A binder for this site on TsaE, a tRNA threonylcarbamoyladenosine biosynthesis protein from Veillonella montpellierensis, has to deal with mixed chemistry. Greasy phenylalanine and isoleucine side chains lie among glutamines, serines and polar loops. Covering the greasy parts is generally favorable, but a polar group that loses its water needs a new partner.

The target sequence: MFNVKNKIECQSQSVEDTQALGEKIGFFLQSITTPLCIAIVGDLGTGKTHLSKGIAIGFGITEEVTSPTFSIMNTYGAINHRLYHFDLYRLTTVEELDTIGFYEYTEEQKSIVEWADMFQDELPDTTLWVQIERISETERRITLASNIVDSQQLSIIGGRICI

The starting binder, 70 residues with two helices joined by a loop: SLQEKVDELEKKMYKLHEKFVKVMKKVDKEIEKEGSKEDIEEANKLRADFAAAYMALLALKLAAAEEEKQ

Predicted starting complex, target first:
Amino acid sequence: MFNVKNKIECQSQSVEDTQALGEKIGFFLQSITTPLCIAIVGDLGTGKTHLSKGIAIGFGITEEVTSPTFSIMNTYGAINHRLYHFDLYRLTTVEELDTIGFYEYTEEQKSIVEWADMFQDELPDTTLWVQIERISETERRITLASNIVDSQQLSIIGGRICI
Amino acid sequence: SLQEKVDELEKKMYKLHEKFVKVMKKVDKEIEKEGSKEDIEEANKLRADFAAAYMALLALKLAAAEEEKQ
């Protein structure tokens, strides 16, 4: 995400704030008809799955959302309203992405990709990046970055916790 | 006022989202049953109405931000 054009910074003070930011991103995801990949990067224990749960809730998913660390991909929703959820932690090669059909989902569908930084060159140029950095036990710095959504729109999408 | 319009539109958006989620819970249980066609059509309408409300809200907030630069 270091070459992404537009960025804003948000500050989360709790897991609830992180999930609420996810919900706002999910509302945006529900409002568009085009594909969008949402890539989440951050160290273990920073709240990536809490953010993913929020996004799914805001998108209108009613199923339980858990990180697909071992299954690699979960599919949520119904025939006309699907969300694809990847966790790339266990993958080490680009060939493994191709084997699971990764590009078809991230390019043509709505998807969440956890641990995306290891394969950042393989994601669409239109990807919405969400970086979570630990500040303290409860506080996180969350950066939203996009080539197609400008910083003012990102701030509005993210709401009150975004600068 | 602009803030009152923002507040009204946010309330509408959340209400549409709540209705959408209720319908999708039914669709999830009915995806292989004949009743799901009508519920899918209702869900599609609610999704479209939500998207319209969200885009109006985004436009209104962008306009408000530009007024503050004056």

Everything said here about binding comes from computed structures and outcomes, not from measurements. A script chooses the mutations, always in the binder, and each mutant is built from and compared with the best design so far.

What happens with lysine in place of Tyr14, tyrosine in place of Phe20 and aspartate in place of Asn44? Tyr14 rests on the target's Phe27, Phe20 meets its Gln30, Gly60 and His81, and Asn44 grazes its Asn80. Predicted affinity falls. Lys14 and Asp44 find no lasting partner, Tyr20 keeps only Gly60, and the binder's Met13 also leaves Phe27. Uncovering that hydrophobic ring is a likely cost.

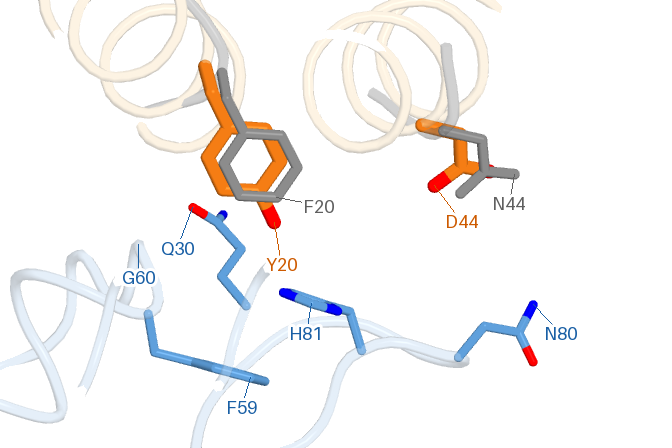
Tyrosine at 20 and aspartate at 44 near the target's Gly60, Asn80 and His81, with old side chains gray, new ones orange and target residues blue. Throughout, dashed lines are the polar contacts of just the one model drawn; only those that persist from model to model count as bonds in the text.

How about serine in place of Met24, glutamate in place of Ile31 and glutamine in place of Lys61? Met24 brushes the target's Gly60, Thr62, Ala78 and His81, Ile31 has no regular partner, and Lys61 lies against the target's Ile156. Predicted affinity decreases. Gln61 keeps that contact, but Ser24 falls short of Ala78 and His81, and the binder's Phe20 loses the target's Gln30. Methionine may support the packing here.

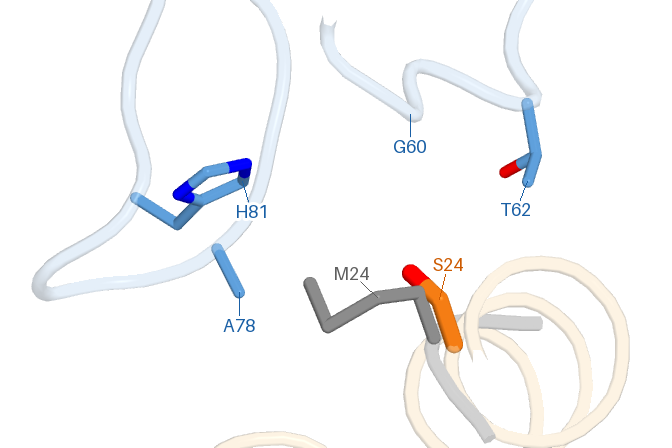
Serine at 24 with the target's Gly60, Thr62, Ala78 and His81.

What comes of phenylalanine in place of His17, asparagine in place of Arg47 and glutamate in place of Ala51? His17 touches the target's Phe27 and hydrogen-bonds to the backbone of its Ile57 and Gly58. Arg47 meets the target's His81, and Ala51 its Ser31. Predicted affinity falls sharply, and the binder cannot be placed reliably. Phenylalanine cannot make histidine's hydrogen bonds, and glutamate may crowd Ser31.

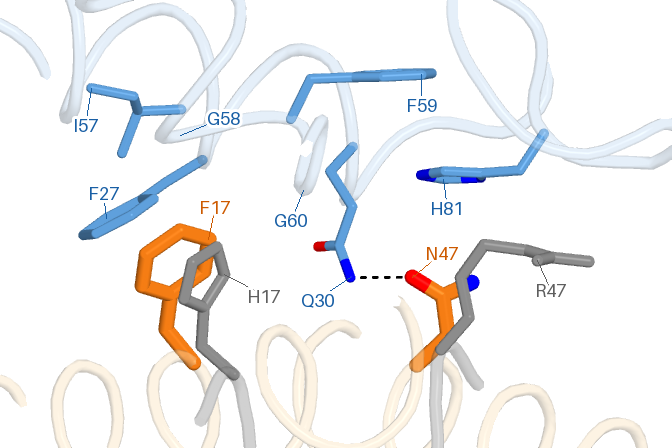
Phenylalanine at 17 and asparagine at 47 with the target's Phe27, Ile57, Gly58 and His81.

And leucine in place of Phe20, threonine in place of Arg47 and glutamate in place of Leu58? The first two old residues share the target's His81, while Leu58 covers its Ile156. The mutations are predicted to destabilize the complex severely, leaving its arrangement uncertain. A charge beside isoleucine and the loss of a ring are both plausible causes.

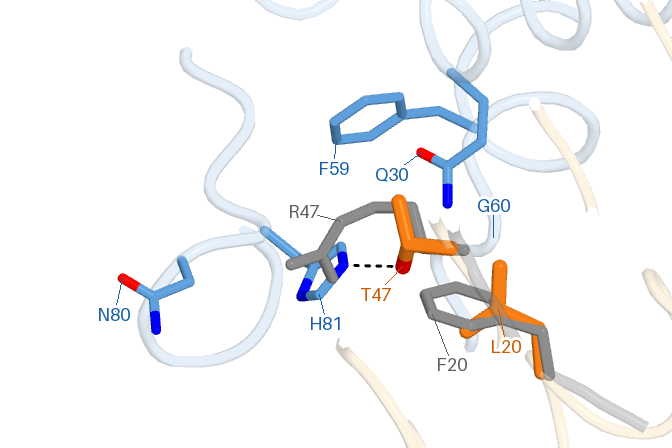
Leucine at 20 and threonine at 47 near the target's Gln30, Gly60 and His81.

What about tyrosine in place of Phe50, valine in place of Ala51 and threonine in place of Ala65? Phe50 sits against the target's Phe27 and Gln30, Ala51 faces its Ser31, and Ala65 just reaches its Gln152. Predicted affinity decreases steeply, with no trustworthy model of the complex. Branched valine may need more room than Ser31 allows, though nothing singles it out.

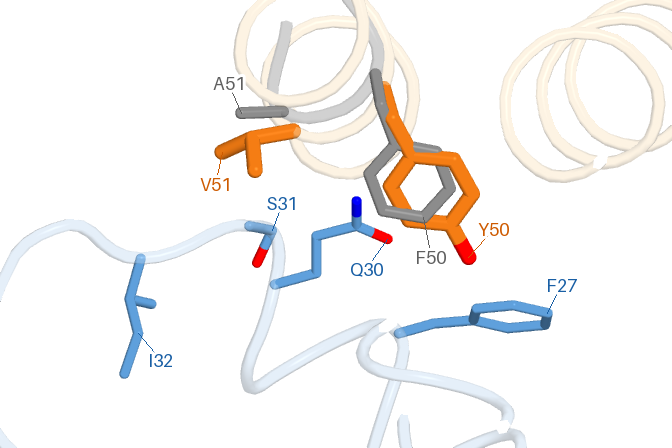
Tyrosine at 50 and valine at 51, laid onto the earlier design's pose, with the target's Phe27, Gln30 and Ser31.

How does the binder fare with threonine in place of Lys25, methionine in place of Phe50 and serine in place of Ala65? The old residues meet the target's Thr62, its Phe27 and Gln30, and, faintly, its Gln152. Predicted affinity falls a long way, and the binding geometry is in doubt. Flexible methionine may be a poor substitute for a flat ring against Phe27.

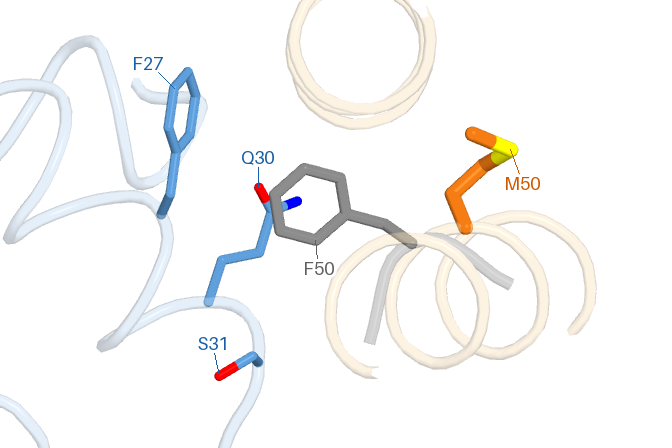
Methionine at 50, laid onto the earlier design's pose, with the target's Phe27, Gln30 and Ser31.

What follows from alanine in place of Met24, leucine in place of Tyr54 and aspartate in place of Leu58? Met24 skims the target's loops, Tyr54 spans its Phe27, Phe28 and Ser31, and Leu58 touches its Ile156. Predicted affinity drops heavily, and no dependable placement emerges. All three side chains shrink and one gains a charge, which probably leaves the hydrophobic surface poorly covered.

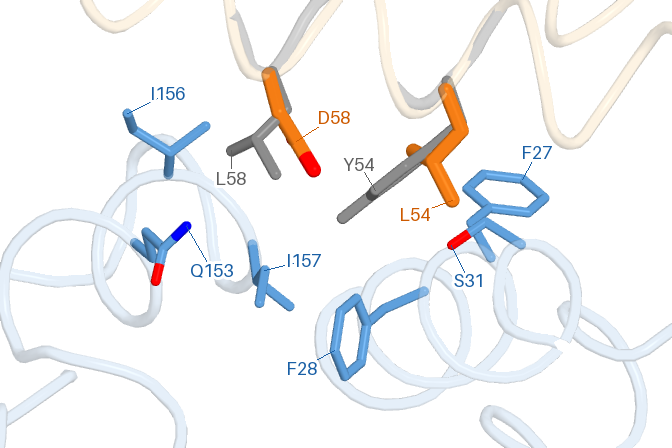
Leucine at 54 and aspartate at 58, laid onto the earlier design's pose, with the target's Phe27, Phe28 and Ile156.

What do methionine in place of His17 and threonine in place of Ala51 do? His17 bonds to the target's backbone, and Ala51 sits against its Ser31. The pair is predicted to destabilize the complex greatly, and the binder's position is again unclear. Lost hydrogen bonds could explain it, as could crowding: all three larger residues at 51 have come with this result, though never alone.

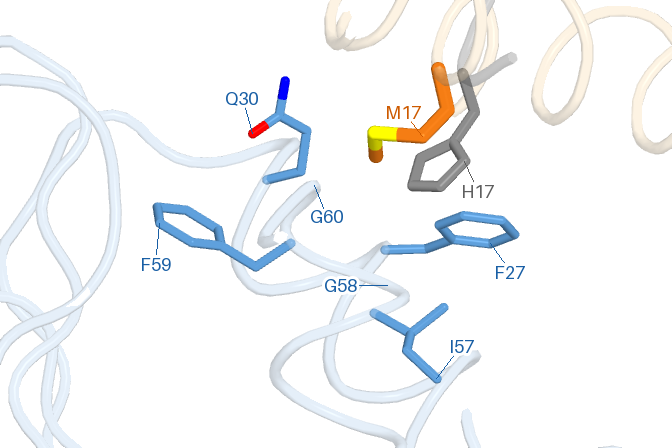
Methionine at 17 with the target's Phe27, Ile57 and Gly58.

What is the effect of aspartate in place of Asn44 and phenylalanine in place of Leu58? Asn44 only grazes the target's Asn80, and Leu58 touches its Ile156. Predicted affinity rises, and both mutations are carried forward. Asp44 hydrogen-bonds to the target's Asn80 and His81, while Phe58 reaches its Gln153 as well as Ile156. The binder's Arg47 also bonds to the backbone of the target's Gln30. Broader cover and new polar pairings may both help, although Asp44 found no partner in the first mutant.

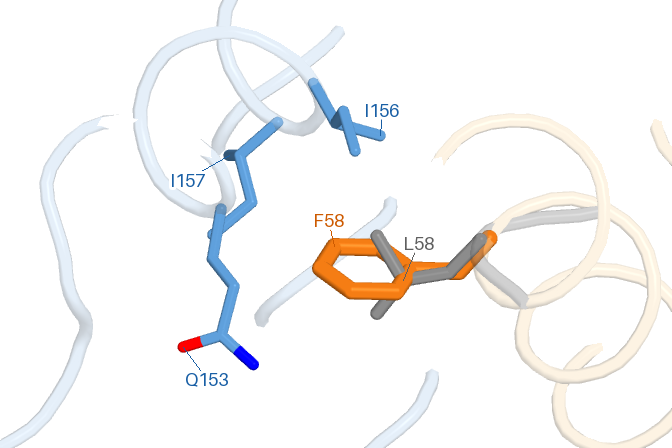
Phenylalanine at 58 with the target's Gln153, Ile156 and Ile157.

What happens with lysine in place of Glu8 and asparagine in place of Arg47? Glu8 has no regular target contact, while Arg47 touches the target's His81 and bonds to its Gln30 backbone. Predicted affinity is essentially unchanged, and the mutant is set aside. Lys8 stays clear of the target, and Asn47 makes its own hydrogen bond to Gln30, so a positive charge seems unnecessary at 47.

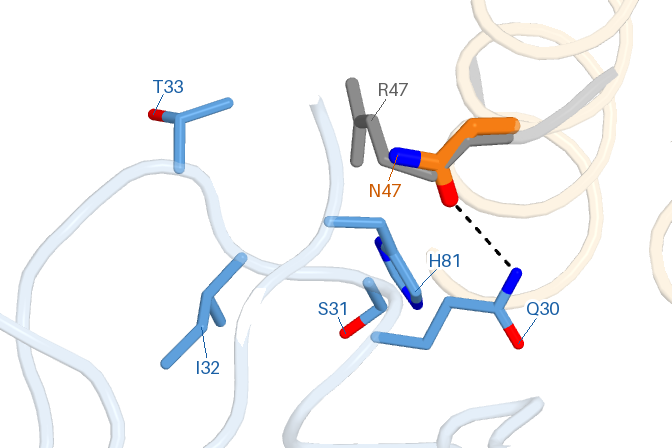
Asparagine at 47 with the target's Gln30, Ser31 and His81.

How about leucine in place of Met24, tryptophan in place of Phe50 and valine in place of Phe58? Met24 now touches the target's His81, Phe50 its Phe27 and Gln30, and Phe58 its Gln153 and Ile156. Predicted affinity decreases sharply. Leu24 holds its contact and Trp50 adds the target's Ser31, but Val58 loses Gln153, and the binder's His17 loses its bond to the target's Ile57. Valine may be too short, or tryptophan bulky enough to shift the helices.

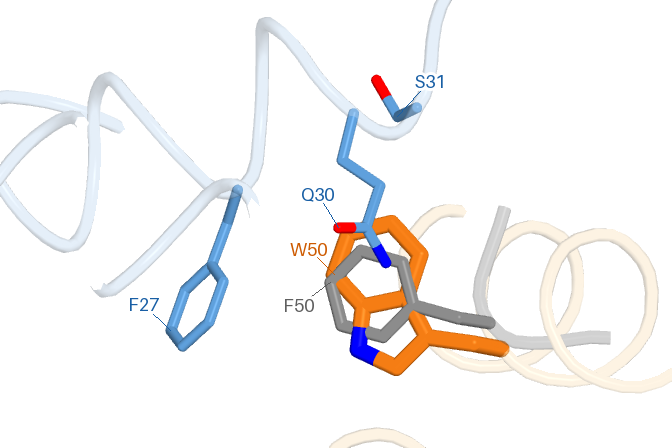
Tryptophan at 50 with the target's Phe27, Gln30 and Ser31.

What comes of tyrosine in place of His17, glutamate in place of Arg47 and isoleucine in place of Ala65? His17 bonds to the target's Ile57 backbone, Arg47 meets its Gln30 and His81, and Ala65 brushes its Gln152. Predicted affinity holds about level, so the best design so far stands. Tyr17 preserves the backbone bond, as phenylalanine and methionine could not, suggesting that this position needs a hydrogen-bonding group. Glu47 bonds to His81, and Ile65 meets Gln152 and the target's Ile156.

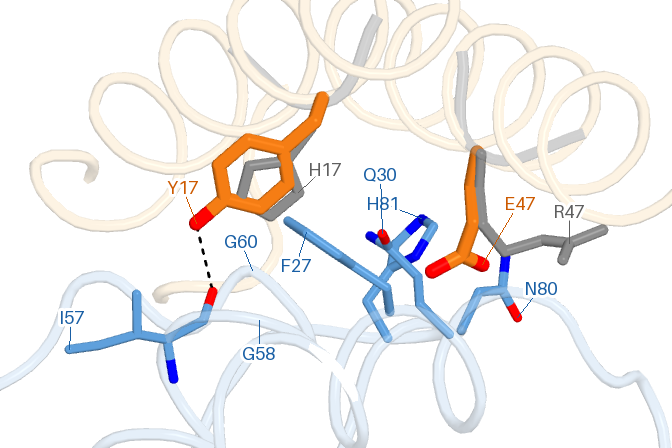
Tyrosine at 17 and glutamate at 47 with the target's Phe27, Ile57, Gln30 and His81.

And proline in place of Gly35, lysine in place of Leu62 and leucine in place of Ala64? Of these, only Leu62 consistently touches the target, at Gln152 and Ile156. The combination is predicted to destabilize the complex. Lys62 gives up Ile156, and the binder's Asp44 loses both hydrogen bonds. Lysine probably covers isoleucine poorly, and proline might reshape the loop ahead of Asp44.

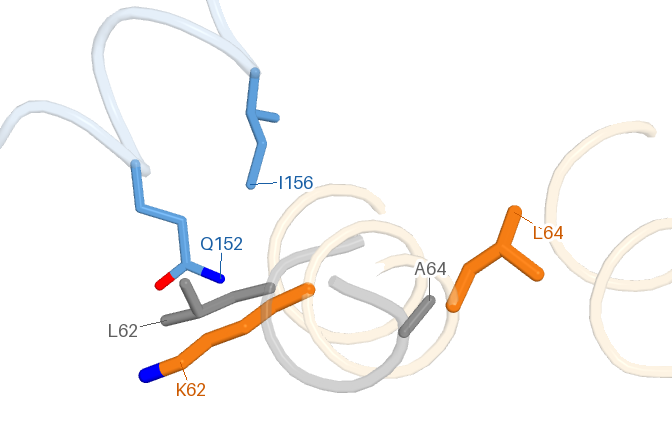
Lysine at 62 and leucine at 64 with the target's Gln152 and Ile156.

What about leucine in place of Phe58 and glutamate in place of Ala65? Phe58 covers the target's Gln153 and Ile156, and Ala65 lightly touches its Gln152. Predicted affinity falls steeply. Glu65 bonds to Gln152 but sets a charged side chain against Ile156, and Leu58 loses Gln153. Farther off, the binder's Asp44 and Arg47 lose hydrogen bonds. One new bond apparently cannot make up for these changes.

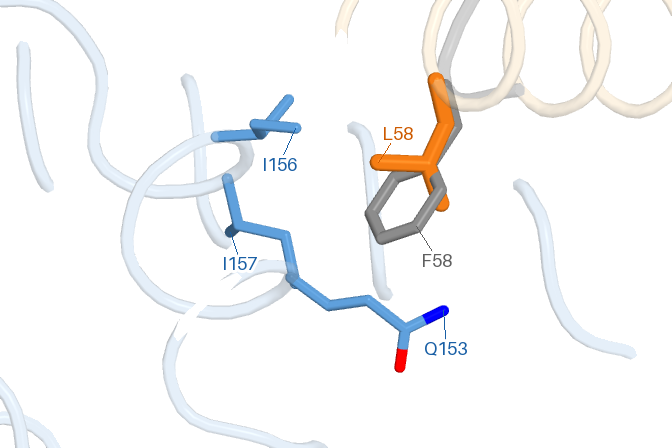
Leucine at 58 with the target's Gln153, Ile156 and Ile157.

What follows from glycine in place of Glu32, phenylalanine in place of Met55 and leucine in place of Ala65? Glu32 is a loop residue without a steady partner, Met55 lies on the target's Ser31, and Ala65 skims its Gln152. Predicted affinity increases, and all three mutations are kept. Phe55 stays on Ser31, Leu65 reaches the target's Ile156, and Gly32 makes no lasting contact. Extra hydrophobic cover may help, but the mutant with isoleucine at 65 brought no gain, so the contacts do not settle the cause.

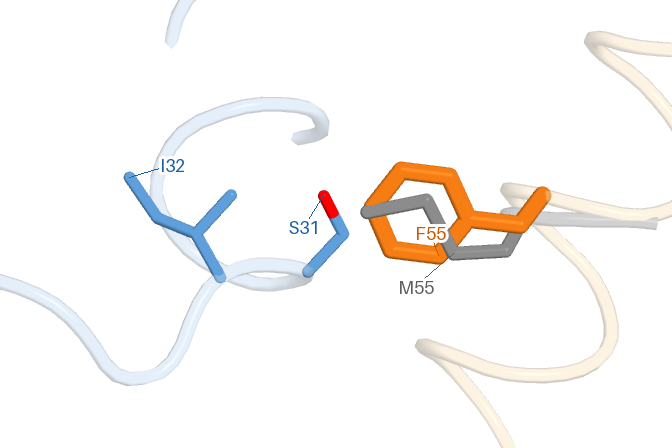
Phenylalanine at 55 with the target's Ser31 and Ile32.

What do asparagine in place of Arg47 and tyrosine in place of Phe50 do? Both old residues touch the target's Gln30, and Phe50 also meets its Phe27. Predicted affinity stays about the same, and neither is adopted. Asn47 bonds to Gln30 and Tyr50 to the Phe27 backbone, while the binder's His17 trades its bond to the target's Ile57 for one to Gln30. The gains and losses seem to cancel.

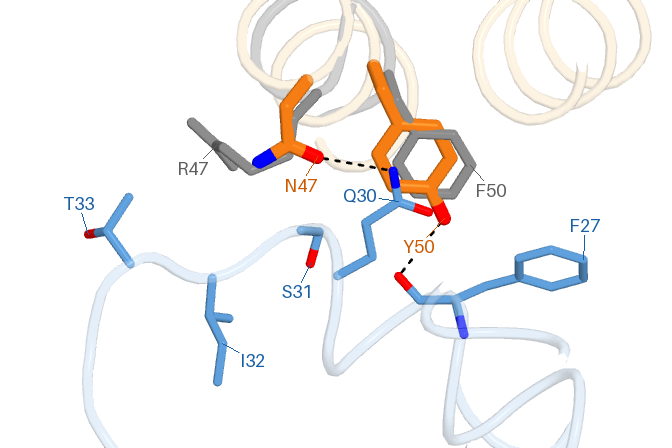
Tyrosine at 50 and asparagine at 47 with the target's Phe27, Gln30 and Ser31.

How does the binder fare with valine in place of Asp28 and tyrosine in place of Phe50? Asp28 hydrogen-bonds to the target's Thr62, close to the like charge of its Glu63, and Phe50 rests on its Phe27 and Gln30. Predicted affinity decreases greatly, and the model of the complex becomes unreliable. Since Tyr50 was tolerated alongside Asn47, suspicion falls on valine, which removes the repulsion but cannot bond to Thr62.

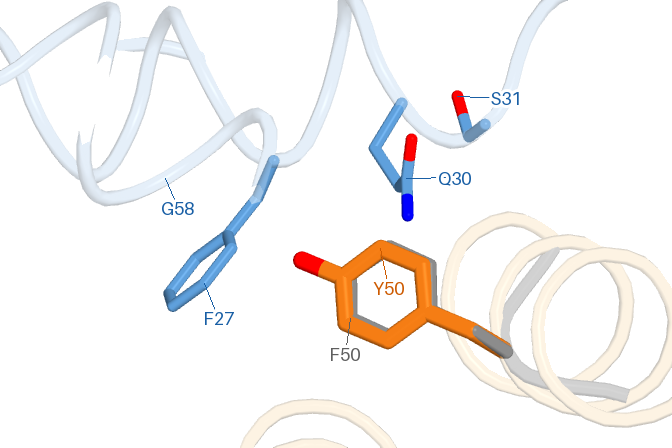
Tyrosine at 50, laid onto the earlier design's pose, with the target's Phe27, Gln30 and Ser31.

What happens with threonine in place of Tyr14, leucine in place of Phe20 and asparagine in place of Leu65? Tyr14 touches the target's Phe27, Phe20 its Gly60 and His81, and Leu65 its Ile156. The mutations are predicted to destabilize the complex strongly. Thr14 loses contact, Leu20 and Asn65 only graze the target, and the binder's Met13 leaves Phe27, as in the first mutant. Packing thins in three places, probably adding up to the loss.

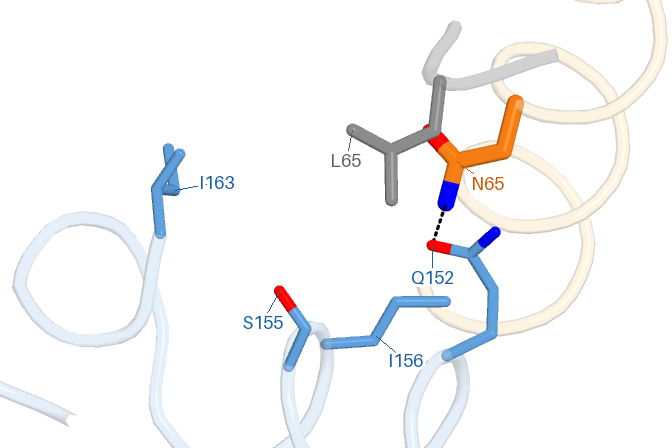
Asparagine at 65 with the target's Gln152, Ser155 and Ile156.

The best design overall carries Gly32, Asp44, Phe55, Phe58 and Leu65. Its predicted affinity is far above that of the start, and its interface is modelled with confidence, including a salt bridge from the binder's Lys33 to the target's Glu63.

Its sequence: SLQEKVDELEKKMYKLHEKFVKVMKKVDKEIGKEGSKEDIEEADKLRADFAAAYFALFALKLAALEEEKQ

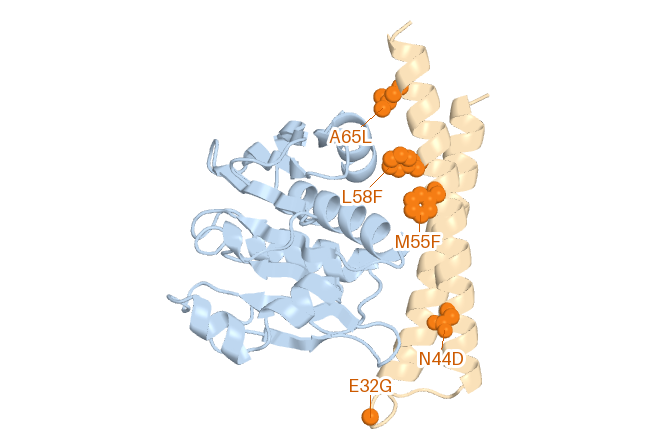
The final complex, with the target pale blue, the binder pale orange and the side chains that differ from the start as orange spheres.

So what does this target want? Mutations always came in groups, so each preference is an inference, but the predictions favor generous cover of two hydrophobic patches. The target's Phe27 is surrounded by the binder's Met13, Tyr14, His17, Phe50 and Tyr54, and rings appear to suit it. The target's Ile156 is met by Phe58, Lys61, Leu62 and Leu65, with an aromatic favored at 58 and nonpolar side chains at 62 and 65. Phenylalanine at 20 covers the target's Gly60 and His81, and another at 55 lies on its Ser31.

Around those patches, the predictions favor hydrogen bonds: histidine or tyrosine at 17 for the target's backbone, aspartate at 28 for its Thr62 and aspartate at 44 for its Asn80. Position 47 accepts arginine, asparagine or glutamate. They disfavor anything larger than alanine at 51, smaller side chains at 14, 20, 50, 54 and 58, acids beside the target's Ile156, and nonpolar replacements at 17 or 28.